The target was a bacterial tetratricopeptide repeat protein.

Target sequence: MSDVQKTVDLNTVIEELEKVVAEKPENVIAHHQLGLVYRQAGRVDDAIRELERAIELDEQAVESYINLGAIYFDRGEVDKALELNEKALEIAPNMAEAHANIGLIRQQQQRLSEAIESFTRATQIDPELVTAWINLTSAYTMNEEDDKAVEAARQAVTLEPDSAMARNNLAVALYFKGEYQESKQNLEKARELGYSVDPRFAKALEDKLAG

Starting nanobody, numbered sequentially along the chain: QVQLVESGGGSVQAGGSLRLSCAASGNTSSIYMMGWFRQAPGKEREGVAALTLKLGDTYYADSVKGRFTVSLDNAKNTVYLQMNSLKPEDTALYYCAAKTSRSLTLFDYFGGYDYWGQGTQVTVSA

Computed backbone of the complex, before any changes:
């Protein structure tokens, strides 16, 4: 399905949720859902308004805190993103997504040990959260823990064998571990899956295989 | 925390050779990559050659490929730049540099260097 058809489907869902909110302005779930769909539609300011409204109506709306935090993180408002994810954890300490989001925040701050700790916690809480394994792989690679990066990447690939990002991250981790043939196999798989591979990585790997 | 001292610069005629040395001291176990850079008068500093200390991977600017070789004496924490078939356009102040983190410069072999030597002059006459 084209991006245009997805946008039309989102607009239909938005219109229906707007009617629900108009009829029942204190419906917390409707405000939350409207915030999610506005974000998917690229209507970021509308998404923030609706998620904040859900929090006003129910200060225990854990998923609204997490999704609002993700929006602020995407905008580079790191302190706000952290506050919102920490609030979510005060309410529900075992929210894997909140730990994963804090991991991303710590990684952006270049606090790699803390990022690894948060991503690891997310994978312990929800071992099937593929994005946490993918992010843990990246953090281990950046922190030069290449054996652990490969282990985390293999978990991501096991969970989603056709994830282009998981394949690329496994290829990069294998390269730094010195496993160049297996790195190539995963790089080629990532390309087949549509991943836009960093040409500098591809060149570095070619050079190792030729020499 | 890391100190870098270059040596081996000098003057040669075109077609000649020079070997630069860079001795690293201080917290050398923290070094991820070492590299050579150069800056000709009125030009921006540019990367020339680099290598990773753990895996020994080497990287070269296109302008020096096949003529320059970077190598490591791990026991002495010393990186060498063997410069062969020198040309007048190789004339520059050559700097040794070290980077201690992979995180910001993954596959950017000439970016993110934290420590720099004072430089050693290489002059190639026609």
């Amino acid at each position: 399905m084209s991006d245009v058809q997805k946008t039309v489907d989102l607009n239909t869902v938005i219109e229906e949720l707007e009617k629900v909110v108009a009829e029942k302005p204190e419906n917390v779930i409707a405000h939350h859902q409207l915030g999610l769909v506005y974000r998917q539609a690229g209507r970021v300011d509308d998404a923030i308004r609706e998620l904040e409204r859900a929090i006003e109506l129910d200060e225990q709306a854990v998923e609204s805190y997490i999704n609002l935090g993700a929006i602020y993180f995407d905008r580079g408002e790191v302190d706000k993103a952290l506050e919102l994810n920490e609030k979510a954890l005060e309410i529900a300490p075992n929210m894997a997504e909140a730990h994963a989001n804090i991991g991303l925040i710590r990684q952006q701050q270049q606090r790699l040990s803390e990022a690894i700790e948060s991503f690891t916690r997310a994978t312990q809480i929800d071992p099937e959260l593929v994005t946490a394994w993918i992010n843990l792989t990246s953090a281990y690679t950046m922190n030069e823990e290449d054996d652990k990066a490969v282990e985390a990447a293999r978990q991501a690939v096991t969970l989603e064998p056709d994830s282009a990002m998981a394949r690329n991250n496994l290829a990069v981790a294998l390269y730094f571990k010195g496993e160049y043939q297996e790195s190539k196999q995963n790089l080629e798989k990532a390309r087949e899956l549509g991943y836009s591979v960093d040409p500098r990585f591809a060149k570095a790997l070619e050079d190792k295989l030729a020499g | 925390q890391v100190q870098l001292v270059e040596s081996g610069g000098g003057s040669v005629q075109a077609g000649g050779s020079l070997r630069l040395s860079c001795a690293a001291s201080g917290n050398t176990s923290s070094i991820y990559m070492m590299g050579w850079f150069r800056q000709a008068p009125g030009k921006e500093r540019e990367g020339v050659a680099a290598l990773t200390l753990k895996l020994g991977d080497t990287y070269y600017a296109d302008s020096v490929k096949g003529r320059f070789t970077v190598s490591l004496d791990n026991a002495k924490n010393t990186v060498y730049l063997q410069m062969n078939s020198l040309k007048p356009e190789d004339t520059a102040l050559y700097y040794c540099a070290a980077k201690t983190s992979r995180s910001l410069t993954l596959f950017d072999y000439f970016g993110g260097y934290d420590y720099w030597g004072q430089g050693t002059q290489v002059t190639v006459s026609a």

Every structure and outcome here was predicted by computation, and none was measured.

## Candidate 1: Y32F+L104P

The Y32F+L104P variant was predicted to associate with the target more readily than the starting design. In the binder's CDR1, Y32 had rested against target E144, whereas F32, lacking the hydroxyl, met target F176. In CDR3, P104 only grazed target Q110 and M142. The aromatic pairing may have helped, but neither replacement was tested alone. Both entered the parent, meaning the best design so far.

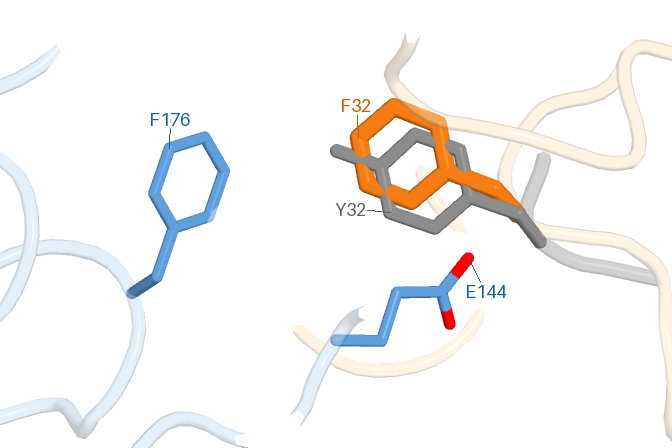
Y32F with target E144 and F176, showing the old side chain in gray, the new in orange and target residues in blue. The close-ups each come from a single predicted structure, whose polar contacts are dashed; the text follows the consensus of the predictions, so the two can differ.

## Candidate 2: S103T+F107H

The bottom line on S103T+F107H was far poorer predicted binding. In the parent's CDR3, S103 hydrogen-bonded to target Q110, while F107 lay against target V172, Y175, F176, R200 and F201. The variant could not be placed reliably and was dropped. Polar histidine may have suited that largely hydrophobic patch badly, though its effect was not separated from threonine's.

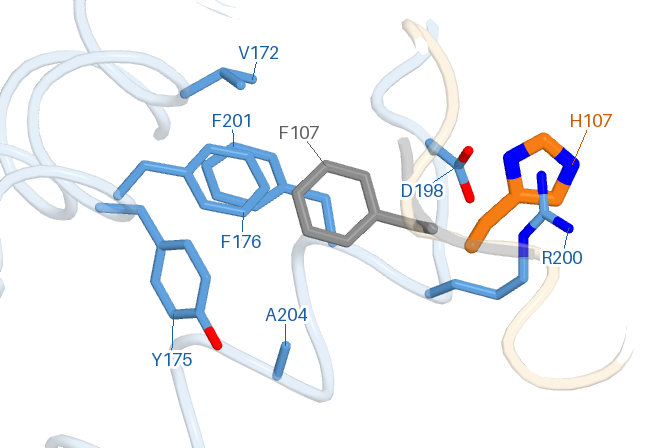
F107H laid onto the parent's pose, with target V172, Y175, F176, R200 and F201.

## Candidate 3: M33R

M33R was favorable for predicted binding and was carried forward. Neither side chain at this CDR1 position made lasting contact with the target. Elsewhere, binder R102 gained packing against target M142, and binder D57 lost its salt bridge to target K208. The benefit was presumably indirect, and the contacts did not clearly explain it.

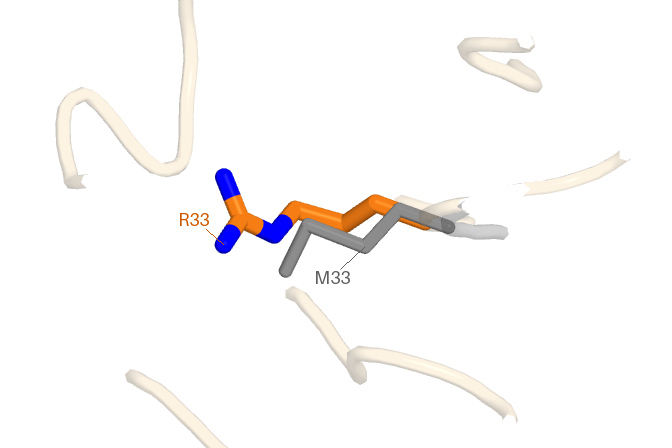
M33R, with no target residue near enough to draw.

## Candidate 4: D108K

Carrying D108K, the binder was expected to attach less firmly, so the parent stood. This CDR3 residue only brushed target R200, before and after. Reversing its charge put lysine near a positive arginine, so repulsion was a plausible cause, even without close contact.

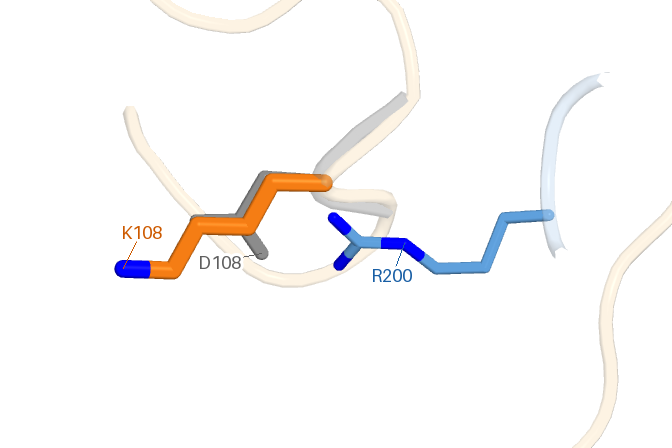
D108K beside target R200.

## Candidate 5: L55V

Modelled with the target, the L55V variant associated more readily than the parent and took its place. Like leucine, valine in CDR2 sat against target Y175 and F176 and made a backbone hydrogen bond to target K208. What changed was its neighbor: binder K54 gained a salt bridge to target D146 and a hydrogen bond to the backbone of target F176. The shorter side chain may have let the loop settle into that arrangement.

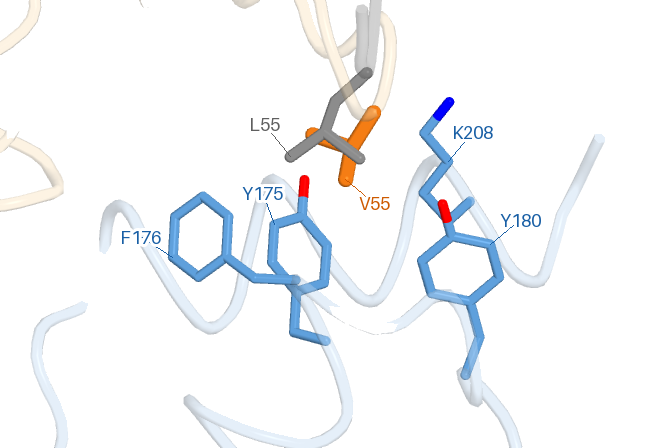
L55V with target Y175, F176, Y180 and K208.

## Candidate 6: T100V

For T100V, the upshot was essentially unchanged predicted binding, and it was not kept. Threonine and the similarly shaped valine both just skimmed target E144, suggesting that the hydroxyl at this CDR3 position contributed little.

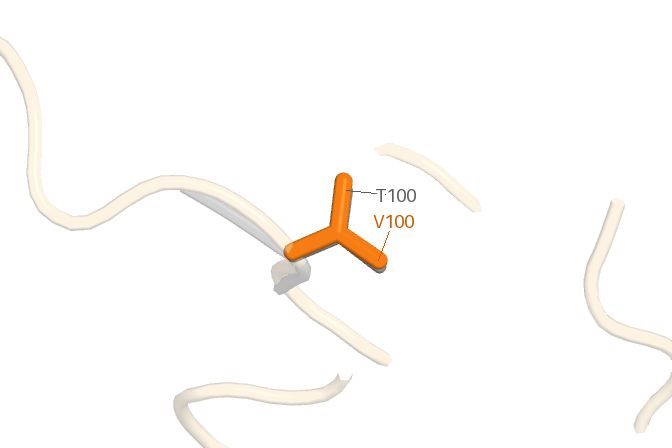
T100V, with no target residue within drawing range.

## Candidate 7: R102S

R102S was computed to be unfavorable for binding and was set aside. From CDR3, R102 had formed a salt bridge with target D146, hydrogen-bonded to the backbone of target T141, and lain along target M142, E144 and F176. Serine merely grazed target Q110, and binder K54 lost its hydrogen bond to target F176. Serine apparently lacked the reach and charge for this acidic patch.

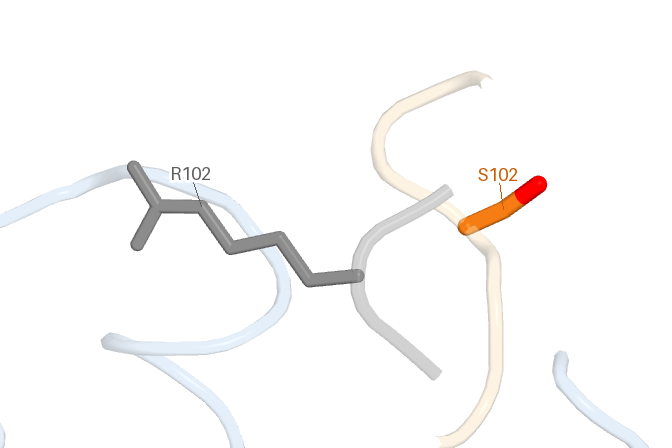
R102S, with the old binder laid onto the new pose and no target residue near enough to draw.

## Candidate 8: D57E

With D57E, the binder was predicted to hold the target less firmly, so aspartate stayed. Both acids at this CDR2 position touched target A204, but binder K54 lost its hydrogen bond to the backbone of target F176. Since charge was conserved, the extra methylene may have disturbed the loop.

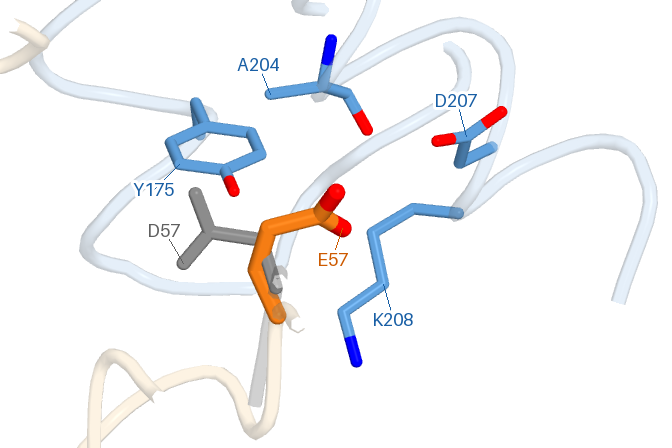
D57E with target Y175, A204, D207 and K208.

## Candidate 9: R102Q

The R102Q variant was predicted to associate far less readily than the parent and was discarded. Glutamine still lay along target M142 and E144 and hydrogen-bonded to E144, but lost arginine's contacts with target T141, D146 and F176. Binder K54 gained a salt bridge to target E144 while losing its bond to target F176. Two neutral replacements had now done worse here, suggesting that arginine's charge and reach mattered.

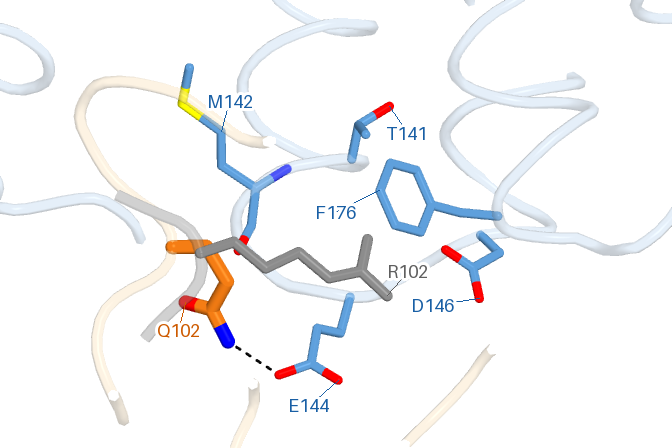
R102Q with target T141, M142, E144, D146 and F176.

## Candidate 10: D108E

The verdict on D108E was about the same predicted binding, and the parent remained. The longer glutamate reached from CDR3 to form a salt bridge with target R200, yet brought no clear gain. Exposed salt bridges often barely repay the cost of shedding water. Taken with D108K, this suggested that avoiding positive charge mattered more than making the bridge.

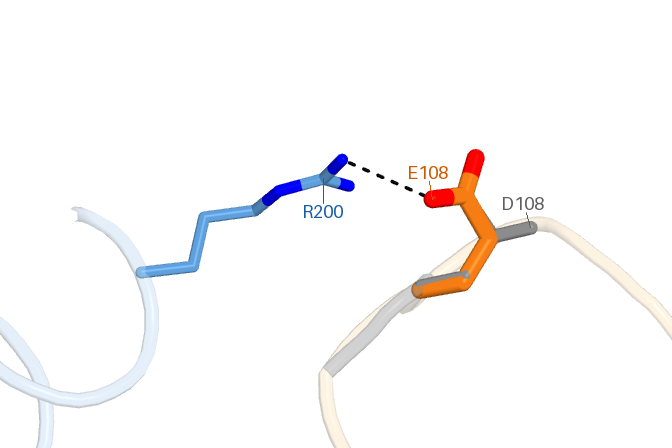
D108E beside target R200.

## Candidate 11: F32L

F32L was strongly unfavorable for predicted binding and was rejected. The parent's CDR1 ring had leaned on target F176, while the leucine variant had no dependable placement. Tyrosine and phenylalanine had both supported a modelled complex, so this position probably needed an aromatic ring's size and flatness, beyond hydrophobicity alone.

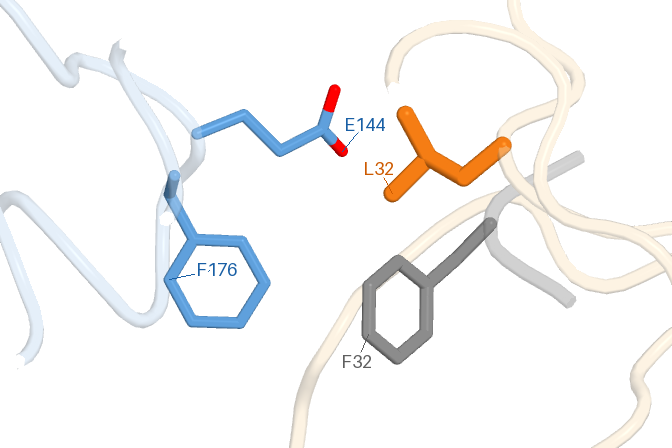
F32L with target E144 and F176.

## Candidate 12: K54H+T105F

Carrying K54H+T105F, the binder was expected to attach far less firmly, and neither replacement was kept. In CDR2, H54 preserved the hydrogen bond to the backbone of target F176 but lost the salt bridge to target D146. In CDR3, T105 had brushed target M142, whereas F105 found no steady partner. Lost charge, added bulk or both could have been responsible.

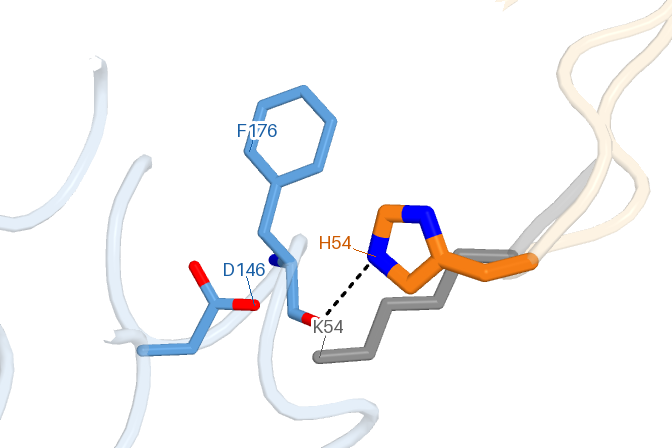
K54H with target D146 and F176.

## Candidate 13: D57I

In the prediction, the D57I variant associated far less readily than the parent, which stayed in place. Binder D57 had touched target A204, but with isoleucine no trustworthy arrangement emerged. Together with D57E, this suggested a preference for a short, polar side chain in this part of CDR2, although that contact alone did not explain so large a loss.

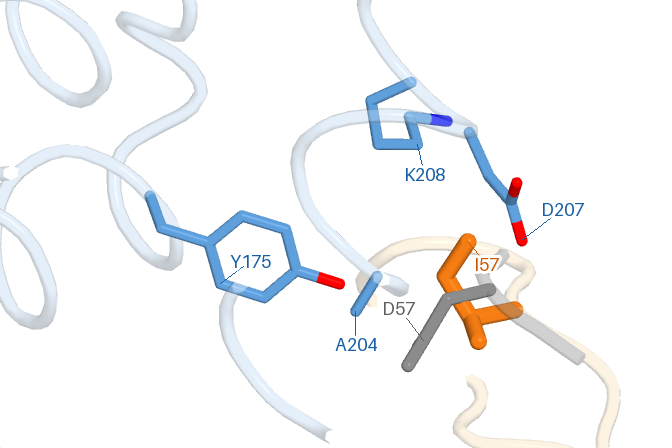
D57I with target Y175, A204, D207 and K208.

## Candidate 14: L106E

The bottom line on L106E was poorer predicted binding, so leucine stayed. In CDR3, glutamate reached the same target residues, T141, M142 and F176. Keeping the partners was not enough, probably because a charged group is costly to hold against a mostly nonpolar surface.

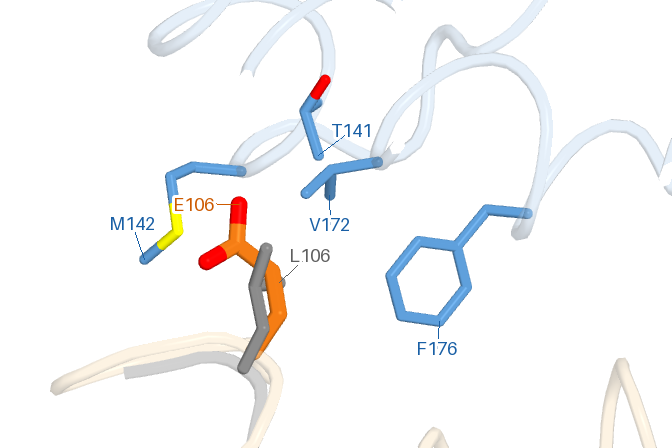
L106E with target T141, M142, V172 and F176.

## Candidate 15: L106I

L106I was roughly neutral for predicted binding and was not adopted. Isoleucine gave up target T141 but stayed against target M142 and F176. Set beside the glutamate result, this suggested that hydrophobic character counted for more than exact shape at binder position 106.

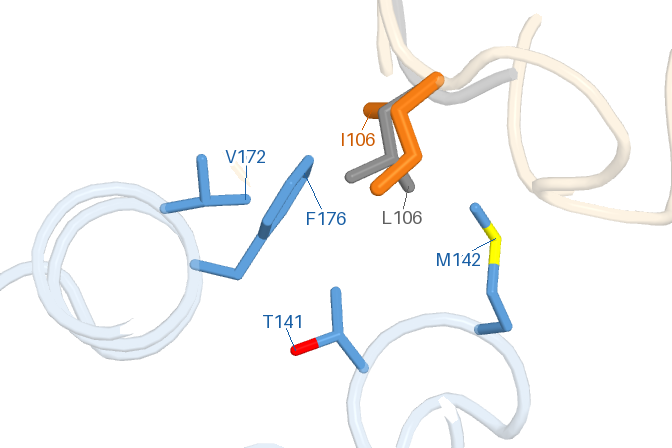
L106I with target T141, M142, V172 and F176.

## Candidate 16: V55L+F107N

With V55L+F107N, the binder was predicted to hold on far less firmly, and the parent was retained. Binder V55 and F107 had both pressed against target Y175 and F176, with F107 also reaching target F201. The variant could not be positioned with confidence. It undid a helpful CDR2 replacement and removed a CDR3 ring from an aromatic patch, so both changes may have contributed.

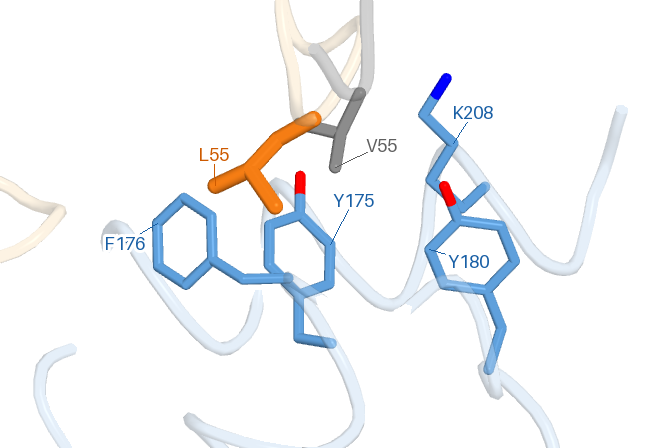
V55L laid onto the parent's pose, with target Y175, F176, Y180 and K208.

## Candidate 17: S103P+G112N

The S103P+G112N variant was computed to associate about as readily as the parent and was not carried forward. In CDR3, S103 had skimmed target L112 and M142, whereas P103 made no lasting contact. Binder position 112 had no steady partner either way, and binder L106 lost its packing against target M142. These changes seemed tolerable, though opposing effects could have cancelled.

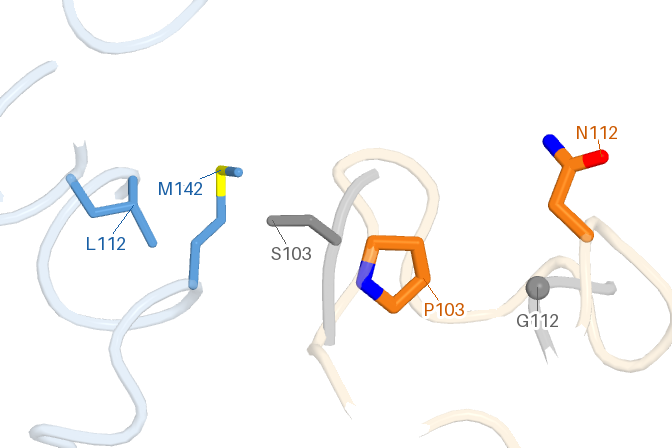
S103P+G112N with target L112 and M142.

## What this target wanted

The overall best was candidate 5, carrying Y32F+M33R+L55V+L104P. It was predicted to bind far better than the starting design, and its interface was modelled with confidence.

Final sequence: QVQLVESGGGSVQAGGSLRLSCAASGNTSSIFRMGWFRQAPGKEREGVAALTLKVGDTYYADSVKGRFTVSLDNAKNTVYLQMNSLKPEDTALYYCAAKTSRSPTLFDYFGGYDYWGQGTQVTVSA

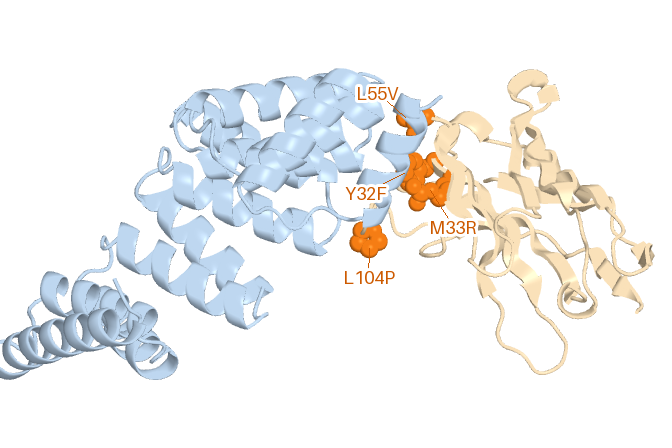
The whole final complex, with the target pale blue, the binder pale orange and the Y32F+M33R+L55V+L104P side chains as orange spheres.

So what did the predictions favor? First, they favored hydrophobic side chains around target F176. On the binder, that meant aromatic F32, compact V55, leucine or isoleucine at 106, and F107, which also reached target Y175 and F201, although it was only ever replaced alongside another residue.

Second, they favored long, positive side chains facing target D146. Binder R102 and K54 supplied these, with the clearer evidence for arginine. Binder D57, a short acid against target A204, and binder Y59 and Y109, both against target R200, completed the interface.

Finally, they argued against giving the binder leucine at 32, a longer or hydrophobic residue at 57, a shorter neutral one at 102, negative charge at 106 or positive charge at 108. Polar replacements at 107 looked risky too. A new salt bridge did not by itself improve predicted binding, and the better designs kept nonpolar side chains on the target's aromatic patch and positive charge at its acidic edge.